Scientist: How does the starting design, an 80-residue minibinder, sit on its target, a GIY-YIG domain-containing protein from Desulfovibrionaceae?

The target sequence is: MSITIAGYPAEGPYTSTDDLEDRSGVYTILTRKDATEKWTVLDVGESKGLKSRVETHDRAGCWSRHSRGILGCAPHYTPNKQQAGRKEIEQAIRAKYNPACGER

The starting binder is: QKKKKLKMKAADLAILKKAAKKILAAYKKGGKKEVKKMGKFDKIMAINYLRVTAGIDIDLDDDDDNDDFNDELIKALKAA

Computed backbone of the complex, before any changes:
Amino acid sequence: MSITIAGYPAEGPYTSTDDLEDRSGVYTILTRKDATEKWTVLDVGESKGLKSRVETHDRAGCWSRHSRGILGCAPHYTPNKQQAGRKEIEQAIRAKYNPACGER
Amino acid sequence: QKKKKLKMKAADLAILKKAAKKILAAYKKGGKKEVKKMGKFDKIMAINYLRVTAGIDIDLDDDDDNDDFNDELIKALKAA
Repeated sequence: MSITIAGYPAEGPYTSTDDLEDRSGVYTILTRKDATEKWTVLDVGESKGLKSRVETHDRAGCWSRHSRGILGCAPHYTPNKQQAGRKEIEQAIRAKYNPACGER
Repeated sequence: QKKKKLKMKAADLAILKKAAKKILAAYKKGGKKEVKKMGKFDKIMAINYLRVTAGIDIDLDDDDDNDDFNDELIKALKAA
């Protein structure tokens, strides 16, 4: 029920957004073909309303195209951080994994 | 020959099937309108269920809250 992403503790990964809380945090979108494979990072972002952000995300099409099996979301909640602090975490995860989605 | 379960373990297929069932249950409860409200996560997992079990690929693009996408998804899931 927990995972470490770029040194940050995260919950899940969850295969349903029902398990997400609408709190401040950094969300990592993950995929794997099946339970015998390690998770691959597809996307990362930040929001002060994490659940709402993931449920209405404008990159869901990218997630669908790159997901060939199980999709998961691993939230790292940040109750004491503003957007700048959340973006710092987001950028650290993006730099480590270079995800397929969200790159400009 | 099309033994689709040979390519994915039963436990993982059950996760995908659960998402597919959630879509169909929403349809039974309140029609296409209820399906439209559902989050993209469940829809992607249901698409993956169709990919694995039927070889069907439904395109989810960035603005596909439209009726055509949801109609296609529902139709394919009902046939599976």

Colleague: The structures and binding effects here are all computed, with none measured in a laboratory. The binder's third helix lays Phe41, Ile44 and Met45 around target Leu71, while its Asn48 and Arg51 hydrogen-bond to the target stretch from Ser64 to Gly69. On the binder's first helix, Asp12, Ile15 and Leu16 gather around target Ile70, and Lys22 forms a salt bridge with target Asp18. This is the first template, meaning the best design so far, to which edits are made.

Scientist: State whether M45T is favourable or unfavourable for binding.

Colleague: Favourable, by prediction, so this variant becomes the template. Binder Met45 rests against target Ile70 and Leu71, whereas threonine only grazes target Thr15 and Leu71. Binder Ile15 loses target Ile70, but binder Phe41 gains target Ser16. A shorter side chain may leave that ring, a helical turn away, more room to settle.

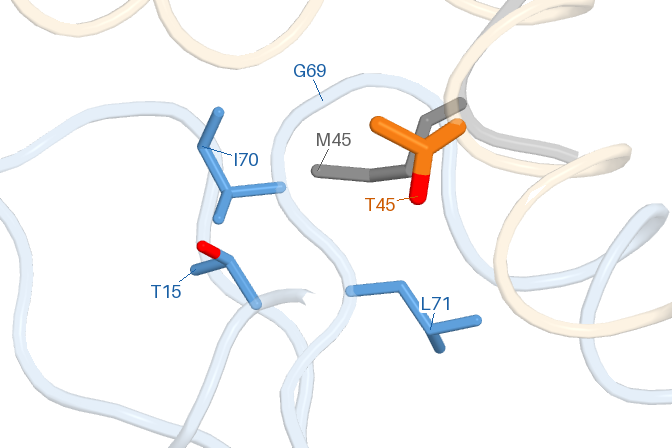
M45T beside target Thr15, Ile70 and Leu71, with the old side chain gray, the new one orange and target residues blue. Throughout, dashed lines are the polar contacts of just the one model drawn; the text goes by what most predictions agree on, which may be fewer bonds.

Scientist: So if I introduce F41H+R51Q, does binding go down?

Colleague: Yes, predicted binding drops sharply. The smaller, more polar histidine hydrogen-bonds to the backbone of target Leu71 but gives up phenylalanine's contacts with target Ser16, Val54, Gly72 and Cys73. Glutamine loses arginine's hydrogen bonds to target Ser64 and Ser67. Either loss could be costly, and the template stands.

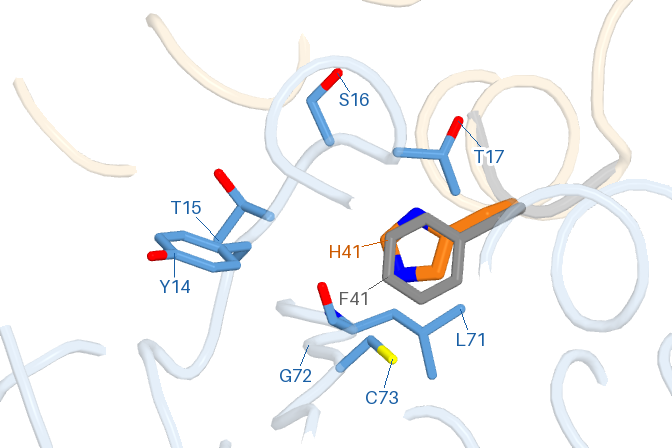
F41H among target Thr15, Thr17, Leu71 and Cys73.

Scientist: Which direction does the affinity for the target move with K9E+D12P?

Colleague: Steeply downward in the model, so neither edit is kept. Binder position 9, in a loop, only brushes the target with either side chain. Proline at binder position 12 still meets target Asp34 and Ile70 but loses the hydrogen bond to the backbone of target Ala35. It may also disturb the first helix, since binder Leu16 leaves target Ile70, though the charge reversal could contribute too.

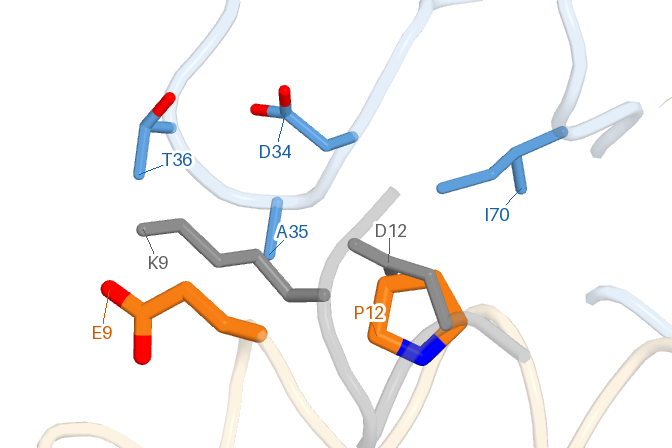
K9E+D12P near target Asp34, Ala35, Thr36 and Ile70.

Scientist: Will L60M+D63G let the binder engage the target more strongly?

Colleague: Yes, more strongly, as modelled, and both loop edits join the template. Methionine keeps leucine's contact with target Ala60 and trades target Ser64 for Gly61. Binder Asp63 has no stable contact, whereas glycine forms a backbone-to-backbone hydrogen bond with target Asp58. Removing a negative charge may ease that approach, but the credit belongs to the pair.

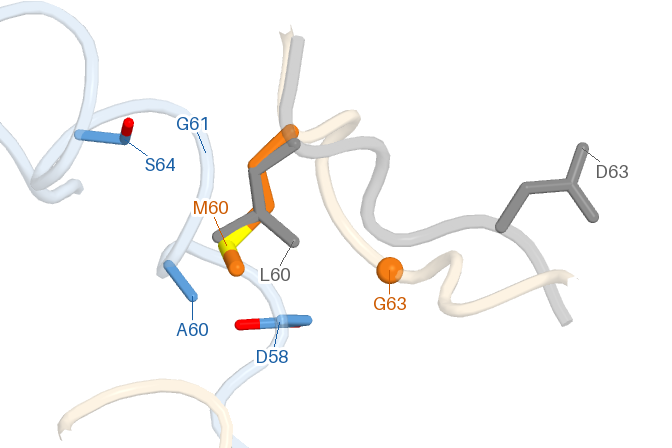
L60M+D63G beside target Asp58, Ala60, Gly61 and Ser64.

Scientist: Assess whether D42Q+M60N damages binding to the target.

Colleague: It does; predicted binding suffers badly, and the variant is dropped. Glutamine removes a third-helix negative charge near target Asp18 but finds no lasting partner. Asparagine gives up methionine's packing against target Ala60 and Gly61, and binder Phe41 loses target Ser16 and Val54. The lost packing may outweigh any relief from repulsion.

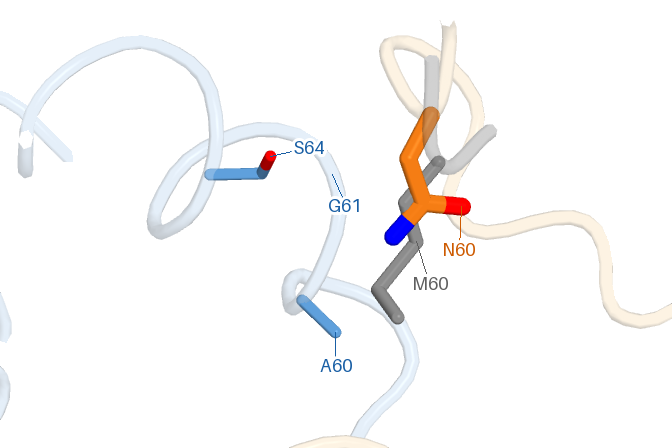
M60N near target Ala60, Gly61 and Ser64.

Scientist: Is I47V favourable or unfavourable for binding?

Colleague: Neither; it looks neutral in the prediction. Binder Ile47, on the third helix, only skims target Ser64, so the shorter valine has little to lose by falling out of reach. The template keeps isoleucine.

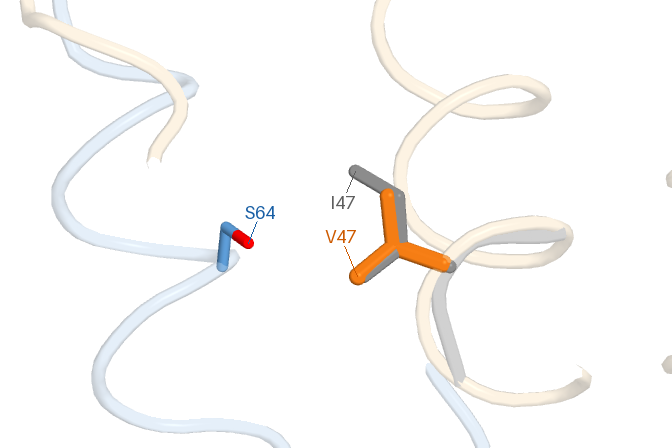
I47V near target Ser64.

Scientist: So if I introduce N48F, does binding go down?

Colleague: Yes, computed binding falls a long way, so binder Asn48 stays. Phenylalanine still lies against target Arg68 and Gly69, but cannot replace the amide's hydrogen bonds to the backbone of target Ser67 and Gly69. Binder Arg51 also loses its bonds to target Ser64 and Ser67. This stretch of backbone seems to need polar partners.

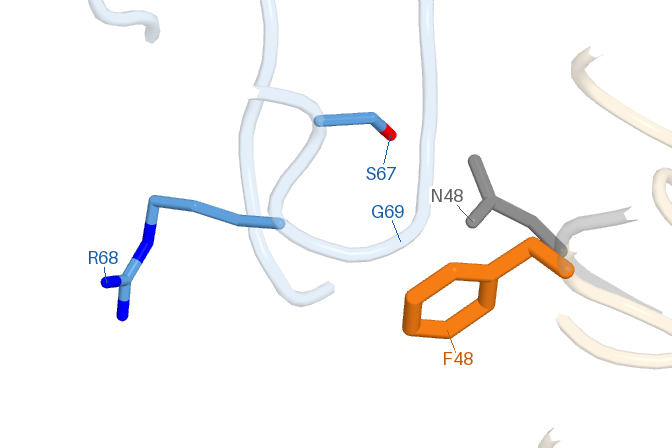
N48F against target Ser67, Arg68 and Gly69.

Scientist: Which way does affinity move with D12F?

Colleague: Far downward, the model says, and the template is unchanged. The ring touches target Lys33, Asp34 and Ile70, but aspartate's hydrogen bond to target Ala35 disappears, as does binder Leu16's contact with target Ile70. The proline variant shares those losses, which suggests that they matter more than added bulk.

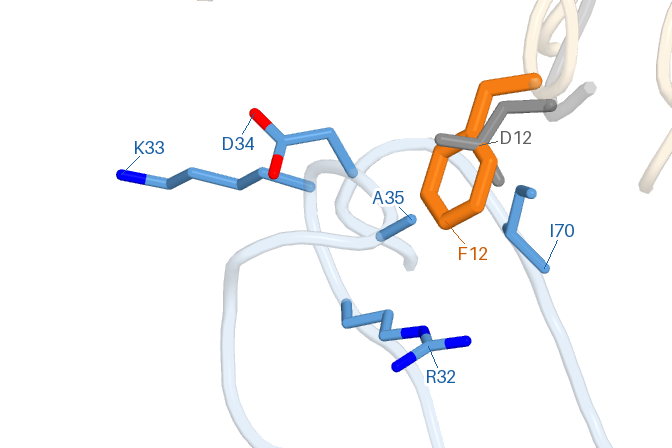
D12F beside target Lys33, Asp34, Ala35 and Ile70.

Scientist: Will D42E+N48S let the binder engage the target more strongly?

Colleague: No, much less strongly by prediction, so both are discarded. Glutamate gains hydrogen bonds to target Ser16 and Thr17, though it remains near the like charge of target Asp18. Serine keeps asparagine's bond to target Gly69 but loses that to target Ser67, and binder Arg51 sheds hydrogen bonds too. As with N48F, a thinner polar network is a plausible cause.

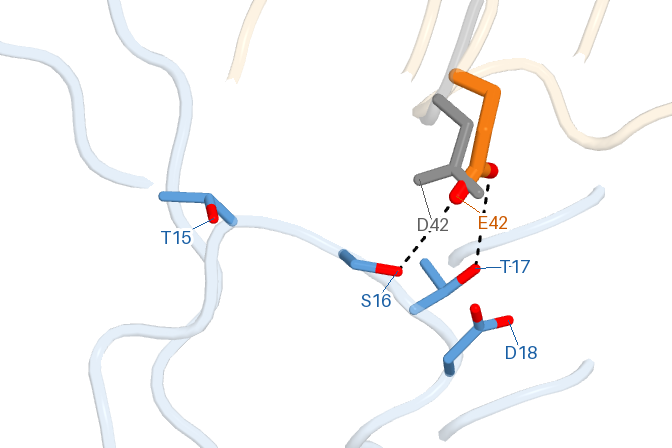
D42E near target Ser16, Thr17 and Asp18.

Scientist: Assess whether D12E damages binding.

Colleague: It doesn't; modelled binding improves, and Glu12 enters the template. It preserves the hydrogen bond to target Ala35 and the packing with target Asp34 and Ile70, while the close approach of like charges at Asp34 disappears. The extra methylene probably lets the carboxylates separate. The gain comes despite binder Arg51 losing its bond to target Ser67.

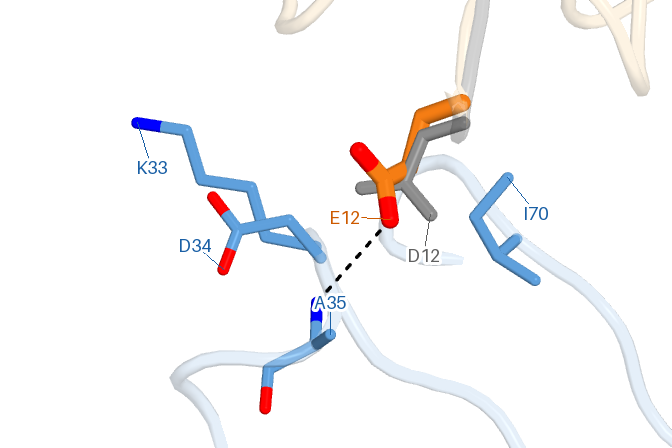
D12E beside target Asp34, Ala35 and Ile70.

Scientist: State whether I15L+G39H is favourable or unfavourable.

Colleague: Strongly unfavourable, as computed, and neither is retained. In the loop before the binder's third helix, histidine hydrogen-bonds to target Glu55, which glycine hardly reaches. However, neighbouring binder Lys40 loses its backbone bond to that residue. Leucine, branched differently from isoleucine, loses target Ile70 and only brushes target Thr15. The damage could arise at either site.

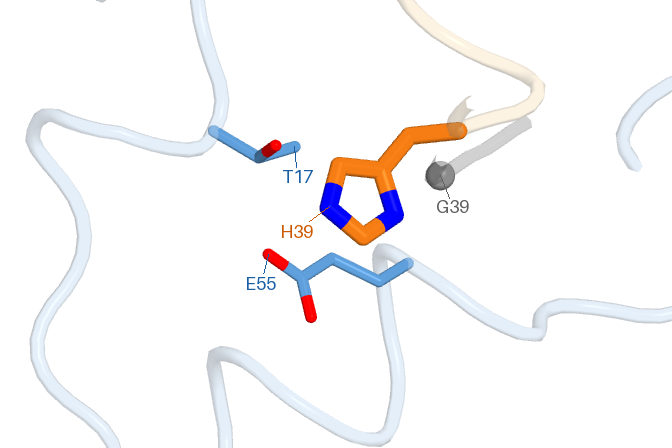
G39H near target Thr17 and Glu55.

Scientist: If I introduce I15D+L16A, does binding go down?

Colleague: Yes, it is predicted to drop heavily, so the template stands. Binder Ile15 and Leu16 normally cover target Ile70. The variant cannot be placed reliably on the target, so its contacts are unknown. Putting a charge into that nonpolar patch while trimming its neighbour probably undermines the first helix's hold.

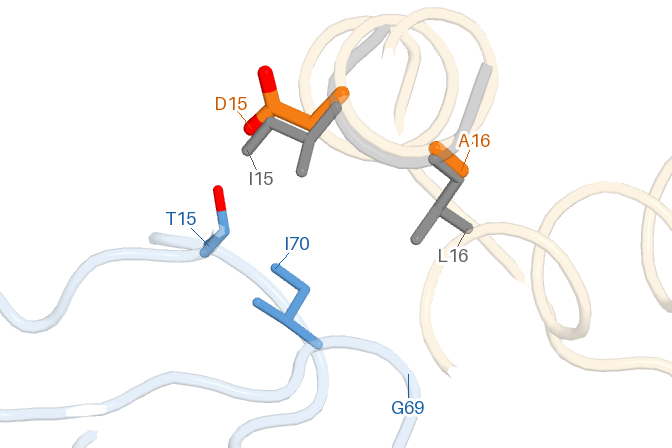
I15D+L16A with target Thr15, Gly69 and Ile70.

Scientist: Which direction does affinity move with K22P+K40E?

Colleague: Downward in the prediction, and the pair is left behind. Proline removes binder Lys22's salt bridge to target Asp18 and hydrogen bond to target Ser16, and generally suits helices poorly. Glutamate keeps binder Lys40's bonds to the backbone of target Glu55 and His57, but no longer packs against target Glu55 and Thr56. Both edits remove positive charge near target acids, which may add to the cost.

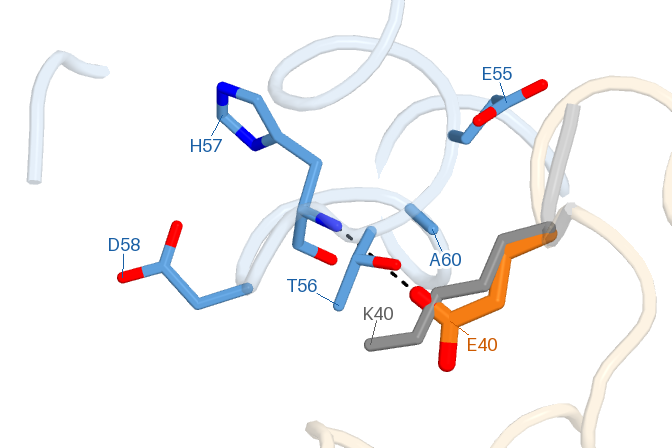
K40E beside target Glu55, Thr56, His57 and Ala60.

Scientist: Will K40G let the binder engage more strongly?

Colleague: No, far less strongly in the model, so binder Lys40 stays. Glycine retains just the backbone bond to target Glu55, losing the bond to target His57 and the packing along target Glu55, Thr56 and Ala60. Binder Asp42 also loses its bonds to target Ser16 and Thr17. Glutamate preserves more and its variant suffers less, so a long side chain appears useful here.

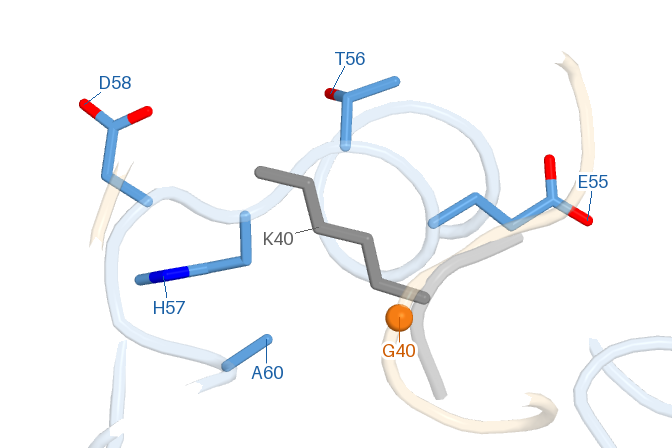
K40G beside target Glu55, Thr56, His57 and Ala60.

Scientist: Assess whether T45M damages binding to the target.

Colleague: It does; predicted binding suffers, and the template keeps Thr45. Methionine regains target Ile70 and Leu71, yet binder Phe41 loses target Ser16, Val54 and Trp63. Together with M45T, this suggests that bulk here makes its own contacts at the expense of the ring's fit.

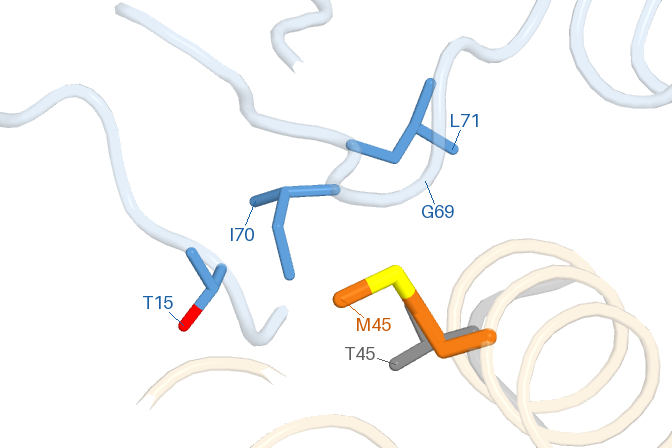
T45M near target Thr15, Ile70 and Leu71.

Scientist: Is E34G favourable or unfavourable?

Colleague: Neither; the computed effect looks neutral. Binder position 34 lies on the second helix and has no persistent target contact with either residue. The template retains glutamate.

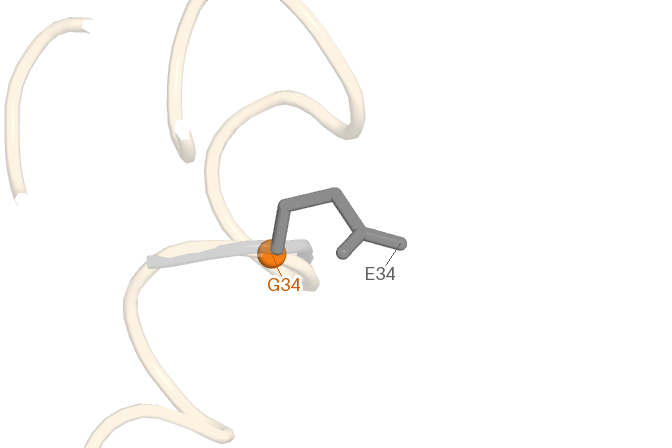
E34G, with no target residue close enough to be drawn.

Scientist: So if I introduce G39N+F41Y, does binding go down?

Colleague: Yes, modelled binding drops, and neither is carried forward. Tyrosine keeps phenylalanine's packing and adds hydrogen bonds to the backbone of target Tyr14, Leu71 and Cys73, while asparagine bonds to target Thr17. Against that, binder Lys40 loses its backbone bond to target Glu55 and its contact with target Thr56, as in the G39H variant. That disturbance, or the cost of burying a hydroxyl, may outweigh the new bonds.

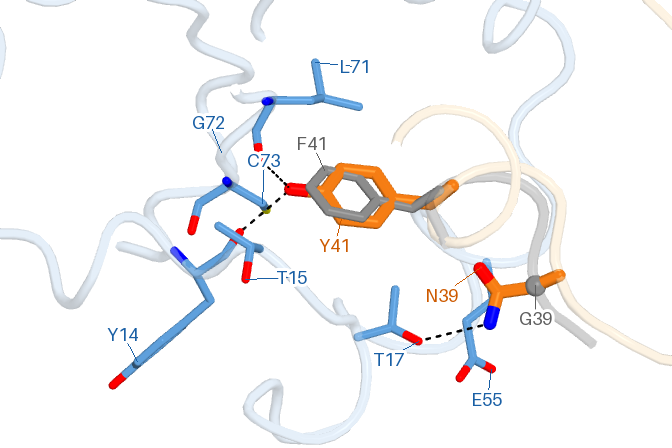
G39N+F41Y among target Tyr14, Thr17, Glu55, Leu71 and Cys73.

Scientist: Which direction does affinity move with L6M+G39S?

Colleague: Upward, by prediction, making this the template. Binder position 6, in a loop, has no regular target contact before or after. Serine hydrogen-bonds to target Thr17 and rests against target Glu55, without the losses at binder Lys40 seen in the histidine and asparagine variants. Its small size may explain that, although a contribution from L6M cannot be excluded.

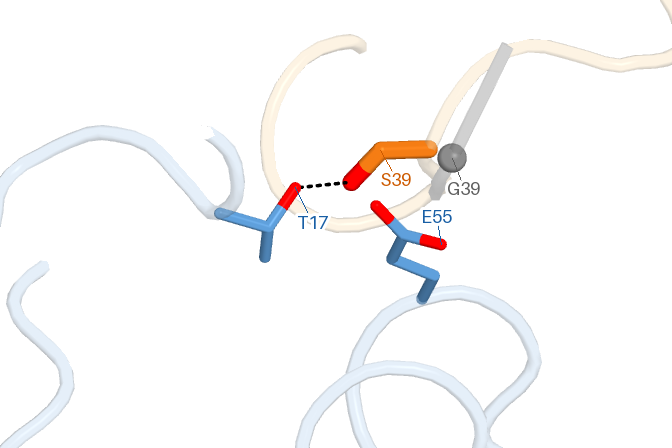
G39S near target Thr17 and Glu55.

Scientist: Will I47L+G63H let the binder engage the target more strongly?

Colleague: Yes, stronger binding is expected, and both edits are kept. Leucine, like isoleucine, only grazes target Ser64. Histidine preserves glycine's backbone bond to target Asp58 and adds packing against it. Nearby, binder Met60 gains a backbone hydrogen bond to target Arg65, and binder Asp62 meets target Arg59. The loop seems better seated, though neither edit is tested alone.

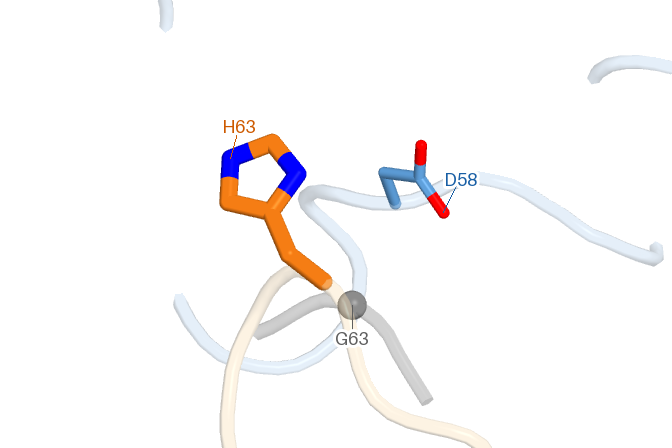
G63H beside target Asp58.

Scientist: Which design is best overall?

Colleague: That last template, which is predicted to bind far better than the start. It carries L6M+D12E+G39S+M45T+I47L+L60M+D63H.

Its sequence is: QKKKKMKMKAAELAILKKAAKKILAAYKKGGKKEVKKMSKFDKITALNYLRVTAGIDIDMDDHDDNDDFNDELIKALKAA

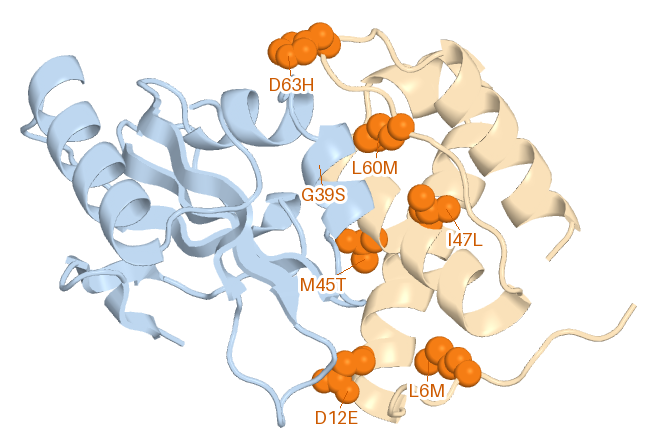
The final complex, with the target pale blue, the binder pale orange and side chains that differ from the start as orange spheres.

Scientist: What does this target want from a binder?

Colleague: The predictions favour a nonpolar centre, with binder Phe41 and Ile44 against target Trp63 and Leu71, and a compact threonine at binder position 45. Beside it, binder Asn48 and Arg51 supply hydrogen bonds to the target backbone, while the long binder Lys40 lies along target Glu55 and Thr56.

On the binder's first helix, they favour nonpolar Ile15 and Leu16 near target Thr15 and Ile70, Glu12 reaching target Ala35, and Lys22 opposite target Asp18. In the binder's loops, they favour a small polar Ser39, a flexible nonpolar Met60, and His63 against target Asp58. Of these, only Glu12 is supported by an isolated edit.

They argue against stripping the side chain from binder position 40, crowding position 45, or putting phenylalanine at position 12 or 48. Paired edits also warn against prolines in the first helix and more polar rings at binder position 41. A new contact appears worthwhile mainly when the central packing and the surrounding hydrogen bonds largely survive it.